Client: The target is a PepSY domain-containing protein from Desulfomonile tiedjei.

Target sequence: MIDAKKAAMVAANYLMEILERRPDGLEVEEIELSDDDFYWLVTLGYDVDPLGRNRKYKVFRIRADSGEVESMKIRWNE

Starting binder: MSRRSRRPRRRFLVGGGLVEMLLNGASAEQILREFELNARRVLRRLPPEEAEDNIEFHRRLYLQFAEDDGMDDETYRRLERIYERYRRLA

Consultant: All structures and binding effects here are model predictions, not experimental findings.

Client: Up, down or flat: how does F65→Y affect binding?

Consultant: Sharply down, by prediction. F65, in the binder's third helix, packs against the target's K5, and tyrosine does too, though a salt bridge from binder R7 to target D35 disappears. The added hydroxyl may sit poorly beside the hydrocarbon part of the lysine, but the contacts hardly explain so large a drop. The starting binder remains the baseline.

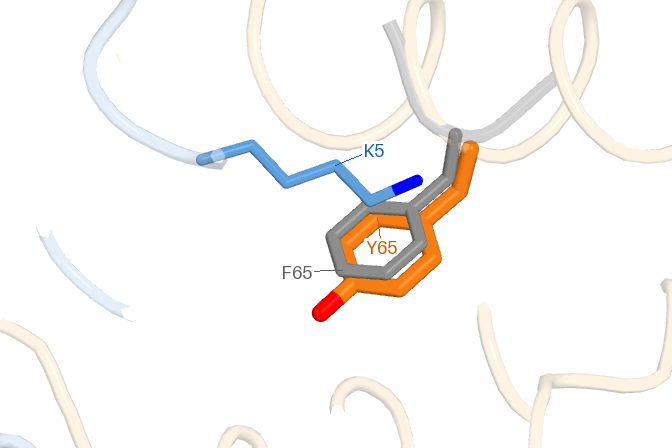
F65→Y beside target K5, with the old side chain in gray, the new one in orange and the target in blue. In every panel, a dashed line is a polar contact in that particular model; the description keeps to bonds found in a majority of the models.

Client: Does F12→Y enhance binding?

Consultant: Yes, it is predicted to. Position 12 lies in the binder's strand and forms a backbone hydrogen bond with target I31, which either residue can supply. Neighboring binder L13 gains a contact with target E30, but the hydroxyl has no evident partner on the target, so its role is unclear. This design becomes the baseline.

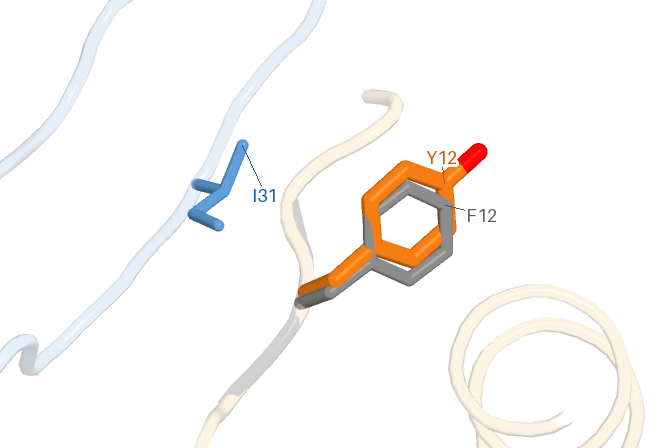
F12→Y next to target I31.

Client: Assuming a design with R10→Y, L22→Y and D68→E were built, would it beat the baseline?

Consultant: Probably not; it is predicted to fall far short, with no reliable bound arrangement. In the baseline, the binder's loop residue R10 pairs its backbone with target L33, hydrogen-bonds to the backbone of S34 and D35, and forms a salt bridge with D37. Binder L22, in the first helix, rests against target K5, A8 and M9, while binder D68 pairs with the charge of K5. Lost charge, added bulk or a longer acid could each contribute. None is kept.

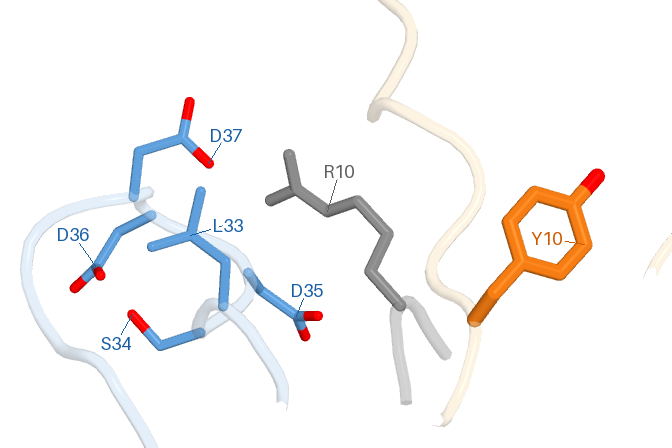
R10→Y beside the target stretch from L33 to D37.

Client: Suppose L46→F were introduced. What would happen to binding?

Consultant: Probably little change at all. Neither residue makes lasting contact with the target from this binder loop. Binder L13 loses its contact with target E30 at no apparent cost, suggesting that contact matters little. The baseline keeps L46.

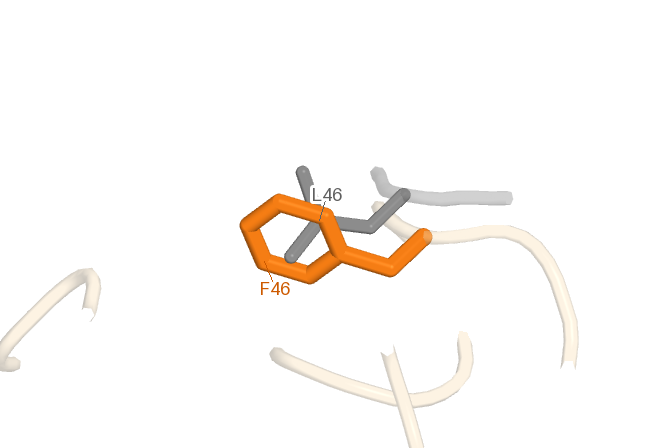
L46→F, with no target residue near enough to show.

Client: Do L37→R and A90→V together reduce the binder's hold?

Consultant: No, the predicted hold becomes firmer. Position 37 is in the binder's second helix and position 90 is its C-terminus, and neither engages the target before or after. The contact between binder L13 and target E30 goes here too. An effect on the binder's own fold or overall charge is conceivable, but the contacts offer no explanation. Both substitutions join Y12 in the baseline.

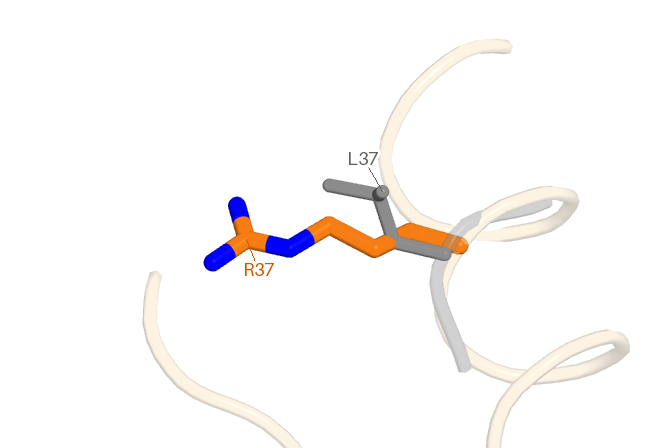
L37→R, with no target residue close by.

Client: Up, down or flat for V19→L with E67→S?

Consultant: Down, in the model. V19, in the binder's first helix, touches target L26 and E27, whereas leucine touches only L26. Nearby, the backbone hydrogen bonds from binder V14 to target E29 and from binder G17 to target E27 are lost. Binder R7 gains a salt bridge with target D37, and V14 gains packing against E29, apparently without compensating. The longer leucine may nudge this segment out of place, although position 67, which stays off the interface, could also matter. Both are dropped.

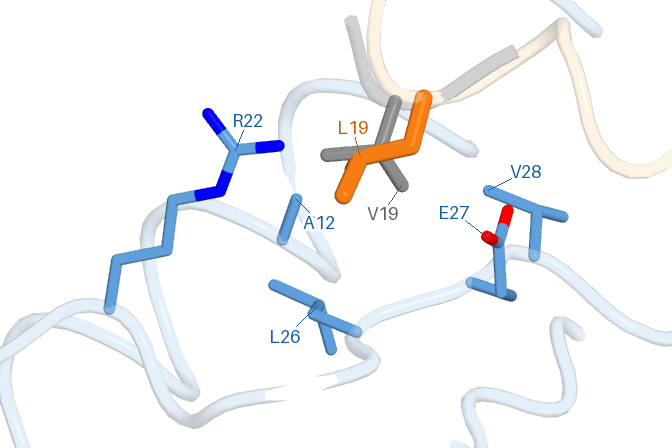
V19→L among target A12, R22, L26, E27 and V28.

Client: Does F65→Q enhance binding?

Consultant: No, predicted binding falls steeply, and the model finds no convincing complex. Glutamine replaces the ring that lay against target K5 with a flexible polar chain. Since tyrosine also fares badly, I infer that this spot prefers a wholly nonpolar side chain, whether for covering the lysine or for packing the binder itself. F65 stays.

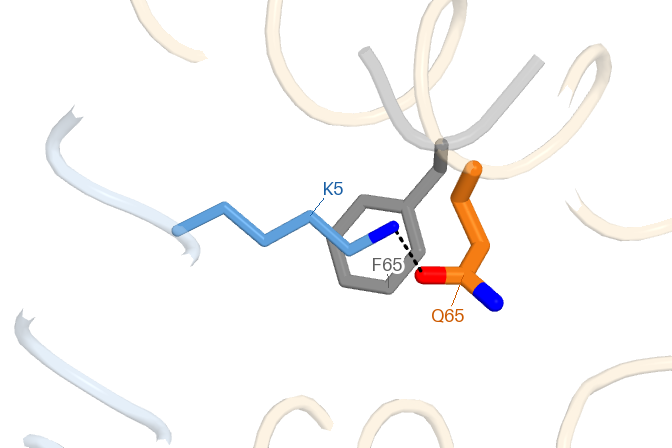
F65→Q beside target K5.

Client: Would a design with R10→Y, G17→R and L23→Y beat the baseline?

Consultant: Probably not; it is expected to trail by a wide margin. Binder Y10 only grazes target I31 and E32, giving up arginine's network from L33 to D37. Binder R17 merely brushes target E27, where the loop glycine made a backbone hydrogen bond. In the first helix, binder L23 lay against target M16 and R22; tyrosine contacts M9, A12 and M16 and hydrogen-bonds to N13. Binder E20 also loses its salt bridge with target R22. The new contacts seem unable to repay the losses, though no single substitution can be blamed. The baseline stands.

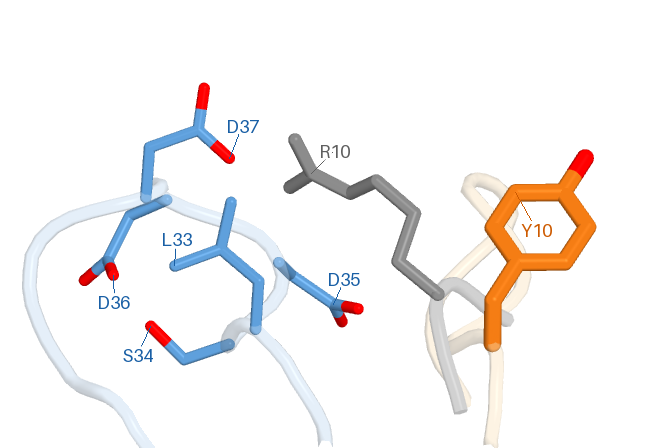
R10→Y alongside target L33, S34, D35, D36 and D37.

Client: Suppose L18→S, L22→V and F65→Y were introduced. What then?

Consultant: Binding would probably weaken greatly, and no dependable pose emerges. Binder L18 normally packs against target V28, and binder L22 against K5, A8 and M9. Serine and valine are shorter and would likely leave that surface poorly covered. However, F65→Y is heavily penalized on its own, so the other two cannot be judged separately. All are discarded.

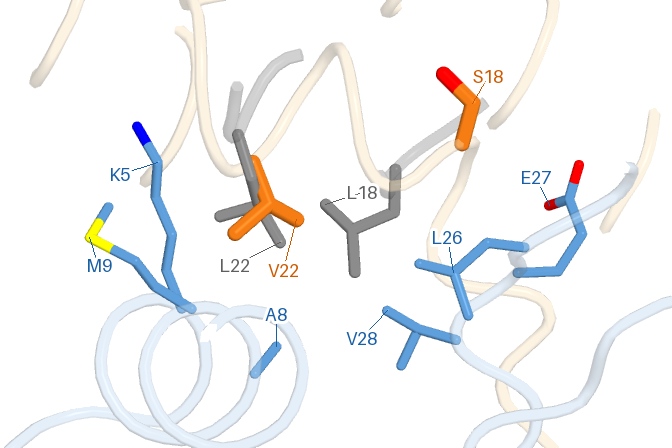
L22→V and L18→S near target K5, A8, M9 and V28.

Client: Do L22→T and L23→F reduce the hold?

Consultant: Yes, the predicted hold is drastically reduced, with no trustworthy placement of the binder. These two leucines cover a largely nonpolar patch that includes target A8, M9 and M16. Threonine is smaller and more polar, while phenylalanine is bulkier and stiffer, so either might spoil the fit. Both leucines remain.

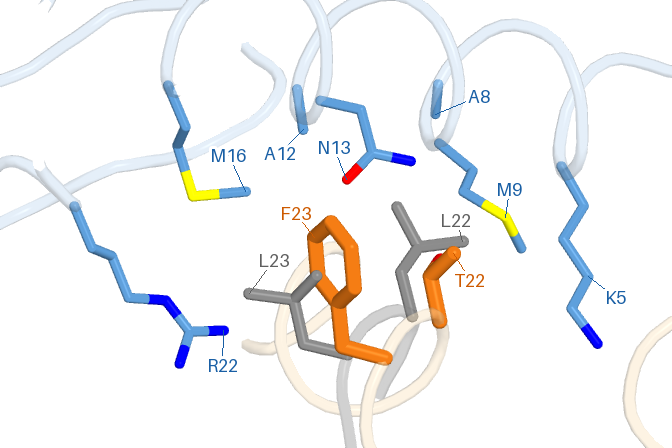
L23→F and L22→T facing target K5, A8, M9, M16 and R22.

Client: Up, down or flat for Y12→F, R37→L and L46→V?

Consultant: Down, according to the prediction. Binder F12 retains the backbone bond to target I31, and positions 37 and 46 still lack steady contacts. Elsewhere, binder R9 loses a salt bridge with target E32, and binder R10 loses its hydrogen bond to the backbone of D35. Two of these substitutions undo changes from improved designs, which fits the decline without assigning its cause. The baseline is unchanged.

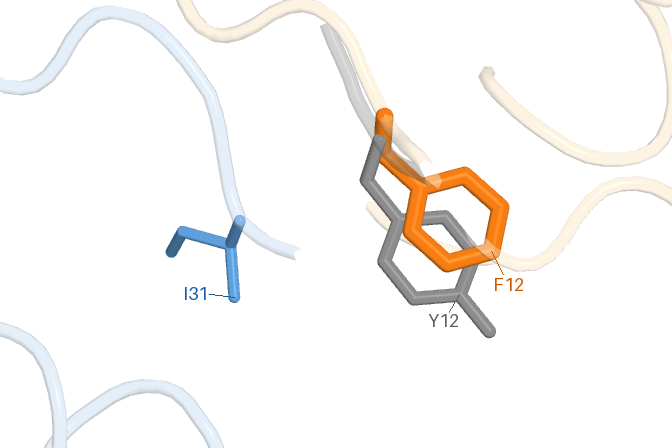
Y12→F beside target I31.

Client: Do L22→R and L23→R enhance binding?

Consultant: No, they are predicted to reduce it severely, leaving no credible complex. The target is acidic along its strand, but these positions face its helix, with the methionines flanked by the target's own K5 and R22. Two arginines would plausibly bring both charge repulsion and a penalty for burying polar groups. Neither is carried forward.

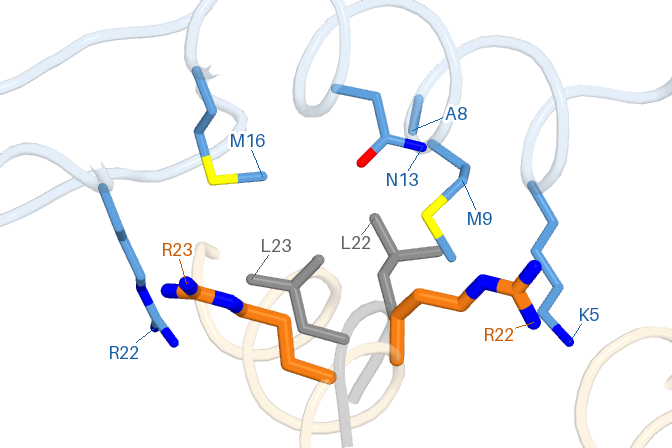
L22→R and L23→R laid onto the baseline's pose, near target K5, A8, M9, M16 and R22.

Client: Would a design with D68→Q beat the baseline?

Consultant: Probably not; its computed binding falls short. From the binder's third helix, D68 forms a salt bridge with target K5. Glutamine still reaches the lysine, but with a neutral hydrogen bond. That suggests the negative charge itself is useful, so D68 stays.

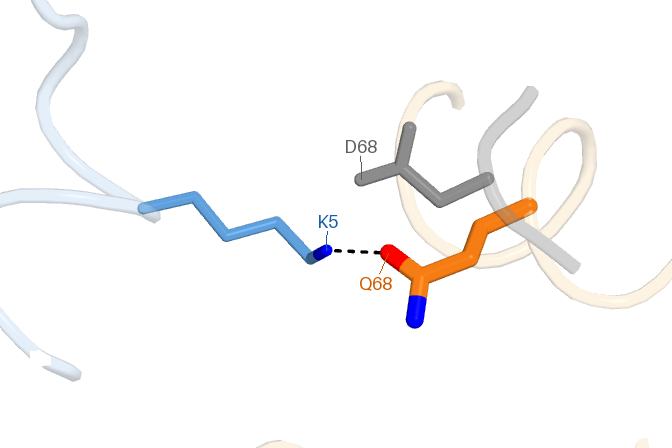
D68→Q next to target K5.

Client: Suppose Y12→F were introduced alone. What would happen?

Consultant: Binding would probably weaken. Phenylalanine keeps the backbone bond to target I31 and even adds packing against it. The predictions thus favor tyrosine in both directions of this swap, for reasons the contacts don't reveal. Y12 is retained.

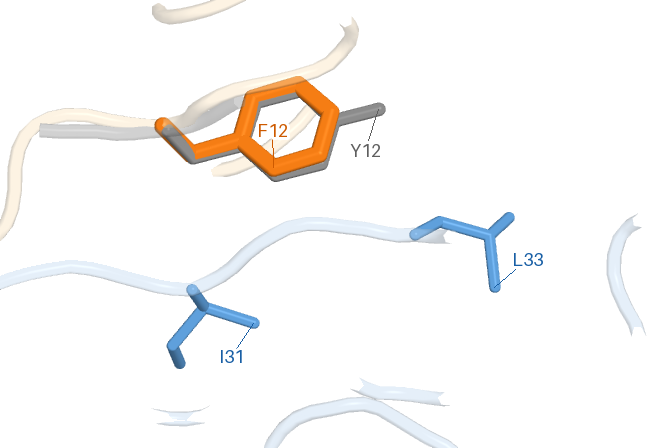
Y12→F near target I31 and L33.

Client: Do V42→A, Q64→R and D69→E reduce the hold?

Consultant: No, the modelled hold becomes firmer. Q64, in the binder's third helix, packs against target D3 and K5. Arginine preserves both contacts and adds a salt bridge to D3, while binder V14 gains packing against target E29. Positions 42 and 69, in the second and third helices, make no steady contact either way. The new charge pair is an appealing explanation, but it is not tested alone. All three enter the baseline.

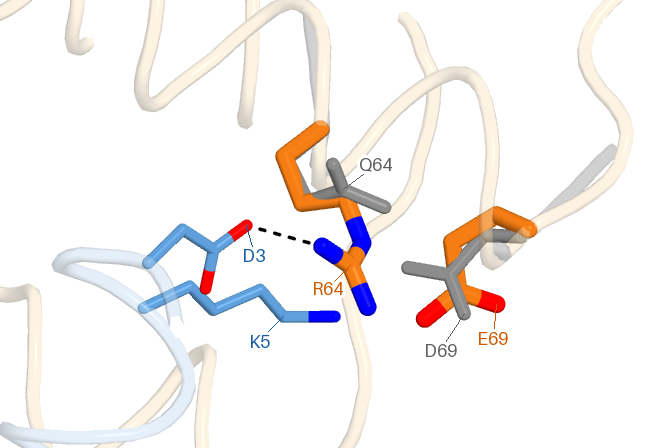
Q64→R and D69→E, with target D3 and K5.

Client: Up, down or flat for R11→E?

Consultant: Far down, by prediction, and the binder no longer settles into a reliable pose. R11 sits in the binder's strand against target E30 and E32. Glutamate would put a negative charge beside two others, and that repulsion probably disrupts the strand pairing. R11 stays.

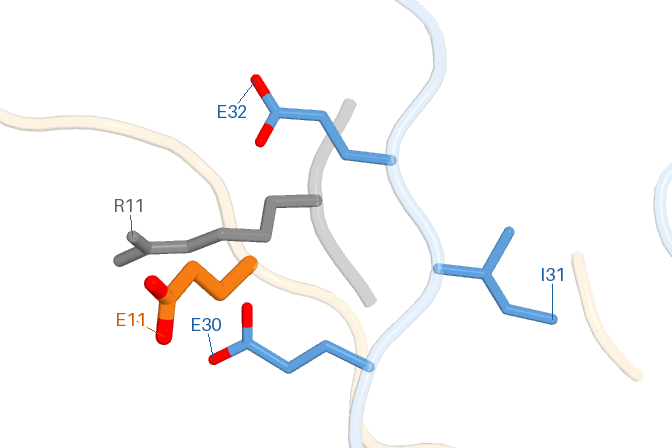
R11→E laid onto the baseline's pose, beside target E30, I31 and E32.

Client: Does R7→E enhance binding?

Consultant: No, it reduces predicted binding. This binder loop position only skims target D35 with either residue, but binder R10 loses its hydrogen bond to the D35 backbone. Even a peripheral positive charge may help hold the loop near this acidic stretch. The baseline keeps R7.

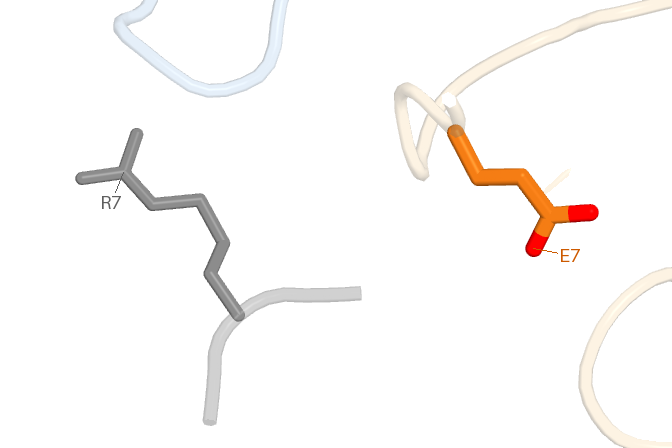
R7→E with the old binder laid onto the new pose and no target residue near enough to show.

Client: Would a design with R11→E and E20→L beat the baseline?

Consultant: Probably not; it is predicted to be far weaker, without a well-defined complex. Leucine cannot make the salt bridge that binder E20, in the first helix, forms with target R22. Yet R11→E alone is enough for such a collapse, so the cost of E20→L is unknown. Neither is adopted.

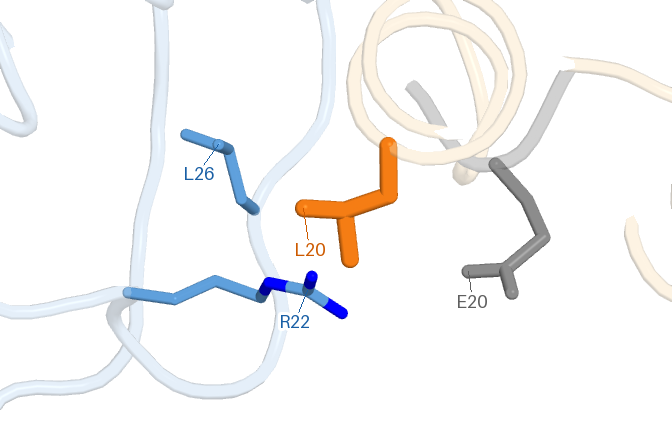
E20→L near target R22 and L26.

Client: Which design is best overall?

Consultant: The one carrying F12→Y, L37→R, V42→A, Q64→R, D69→E and A90→V. Its predicted binding is far better than the starting binder's, and its interface is modelled with confidence.

Its sequence is: MSRRSRRPRRRYLVGGGLVEMLLNGASAEQILREFERNARRALRRLPPEEAEDNIEFHRRLYLRFAEDEGMDDETYRRLERIYERYRRLV

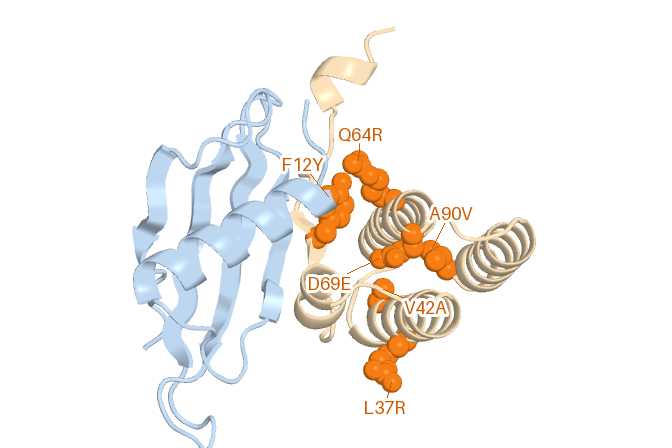
The whole final complex, with the target in pale blue, the binder in pale orange and side chains that differ from the start as orange spheres.

Client: What does this target want from a binder?

Consultant: The predictions favor backbone pairing along the target's strand, with binder R10, Y12 and V14 meeting L33, I31 and E29. Tyrosine is preferred to phenylalanine at 12. The acidic surface from target E30 to D37 suits arginines at binder positions 7 and 9 to 11, and glutamate is disfavored at 7 and especially at 11.

On the binder's first helix, the predictions favor keeping L18, V19, L22 and L23 against target V28, L26, A8, M9 and M16, with E20 paired to target R22. Designs that alter their size or polarity fare worse, though always with several substitutions at once.

Around target K5, the favored arrangement is nonpolar packing from binder L61 and F65 plus a negative charge from D68, with F57 against target A4 and I31 and R64 reaching target D3. Avoid polar groups at 65 and losing the charge at 68.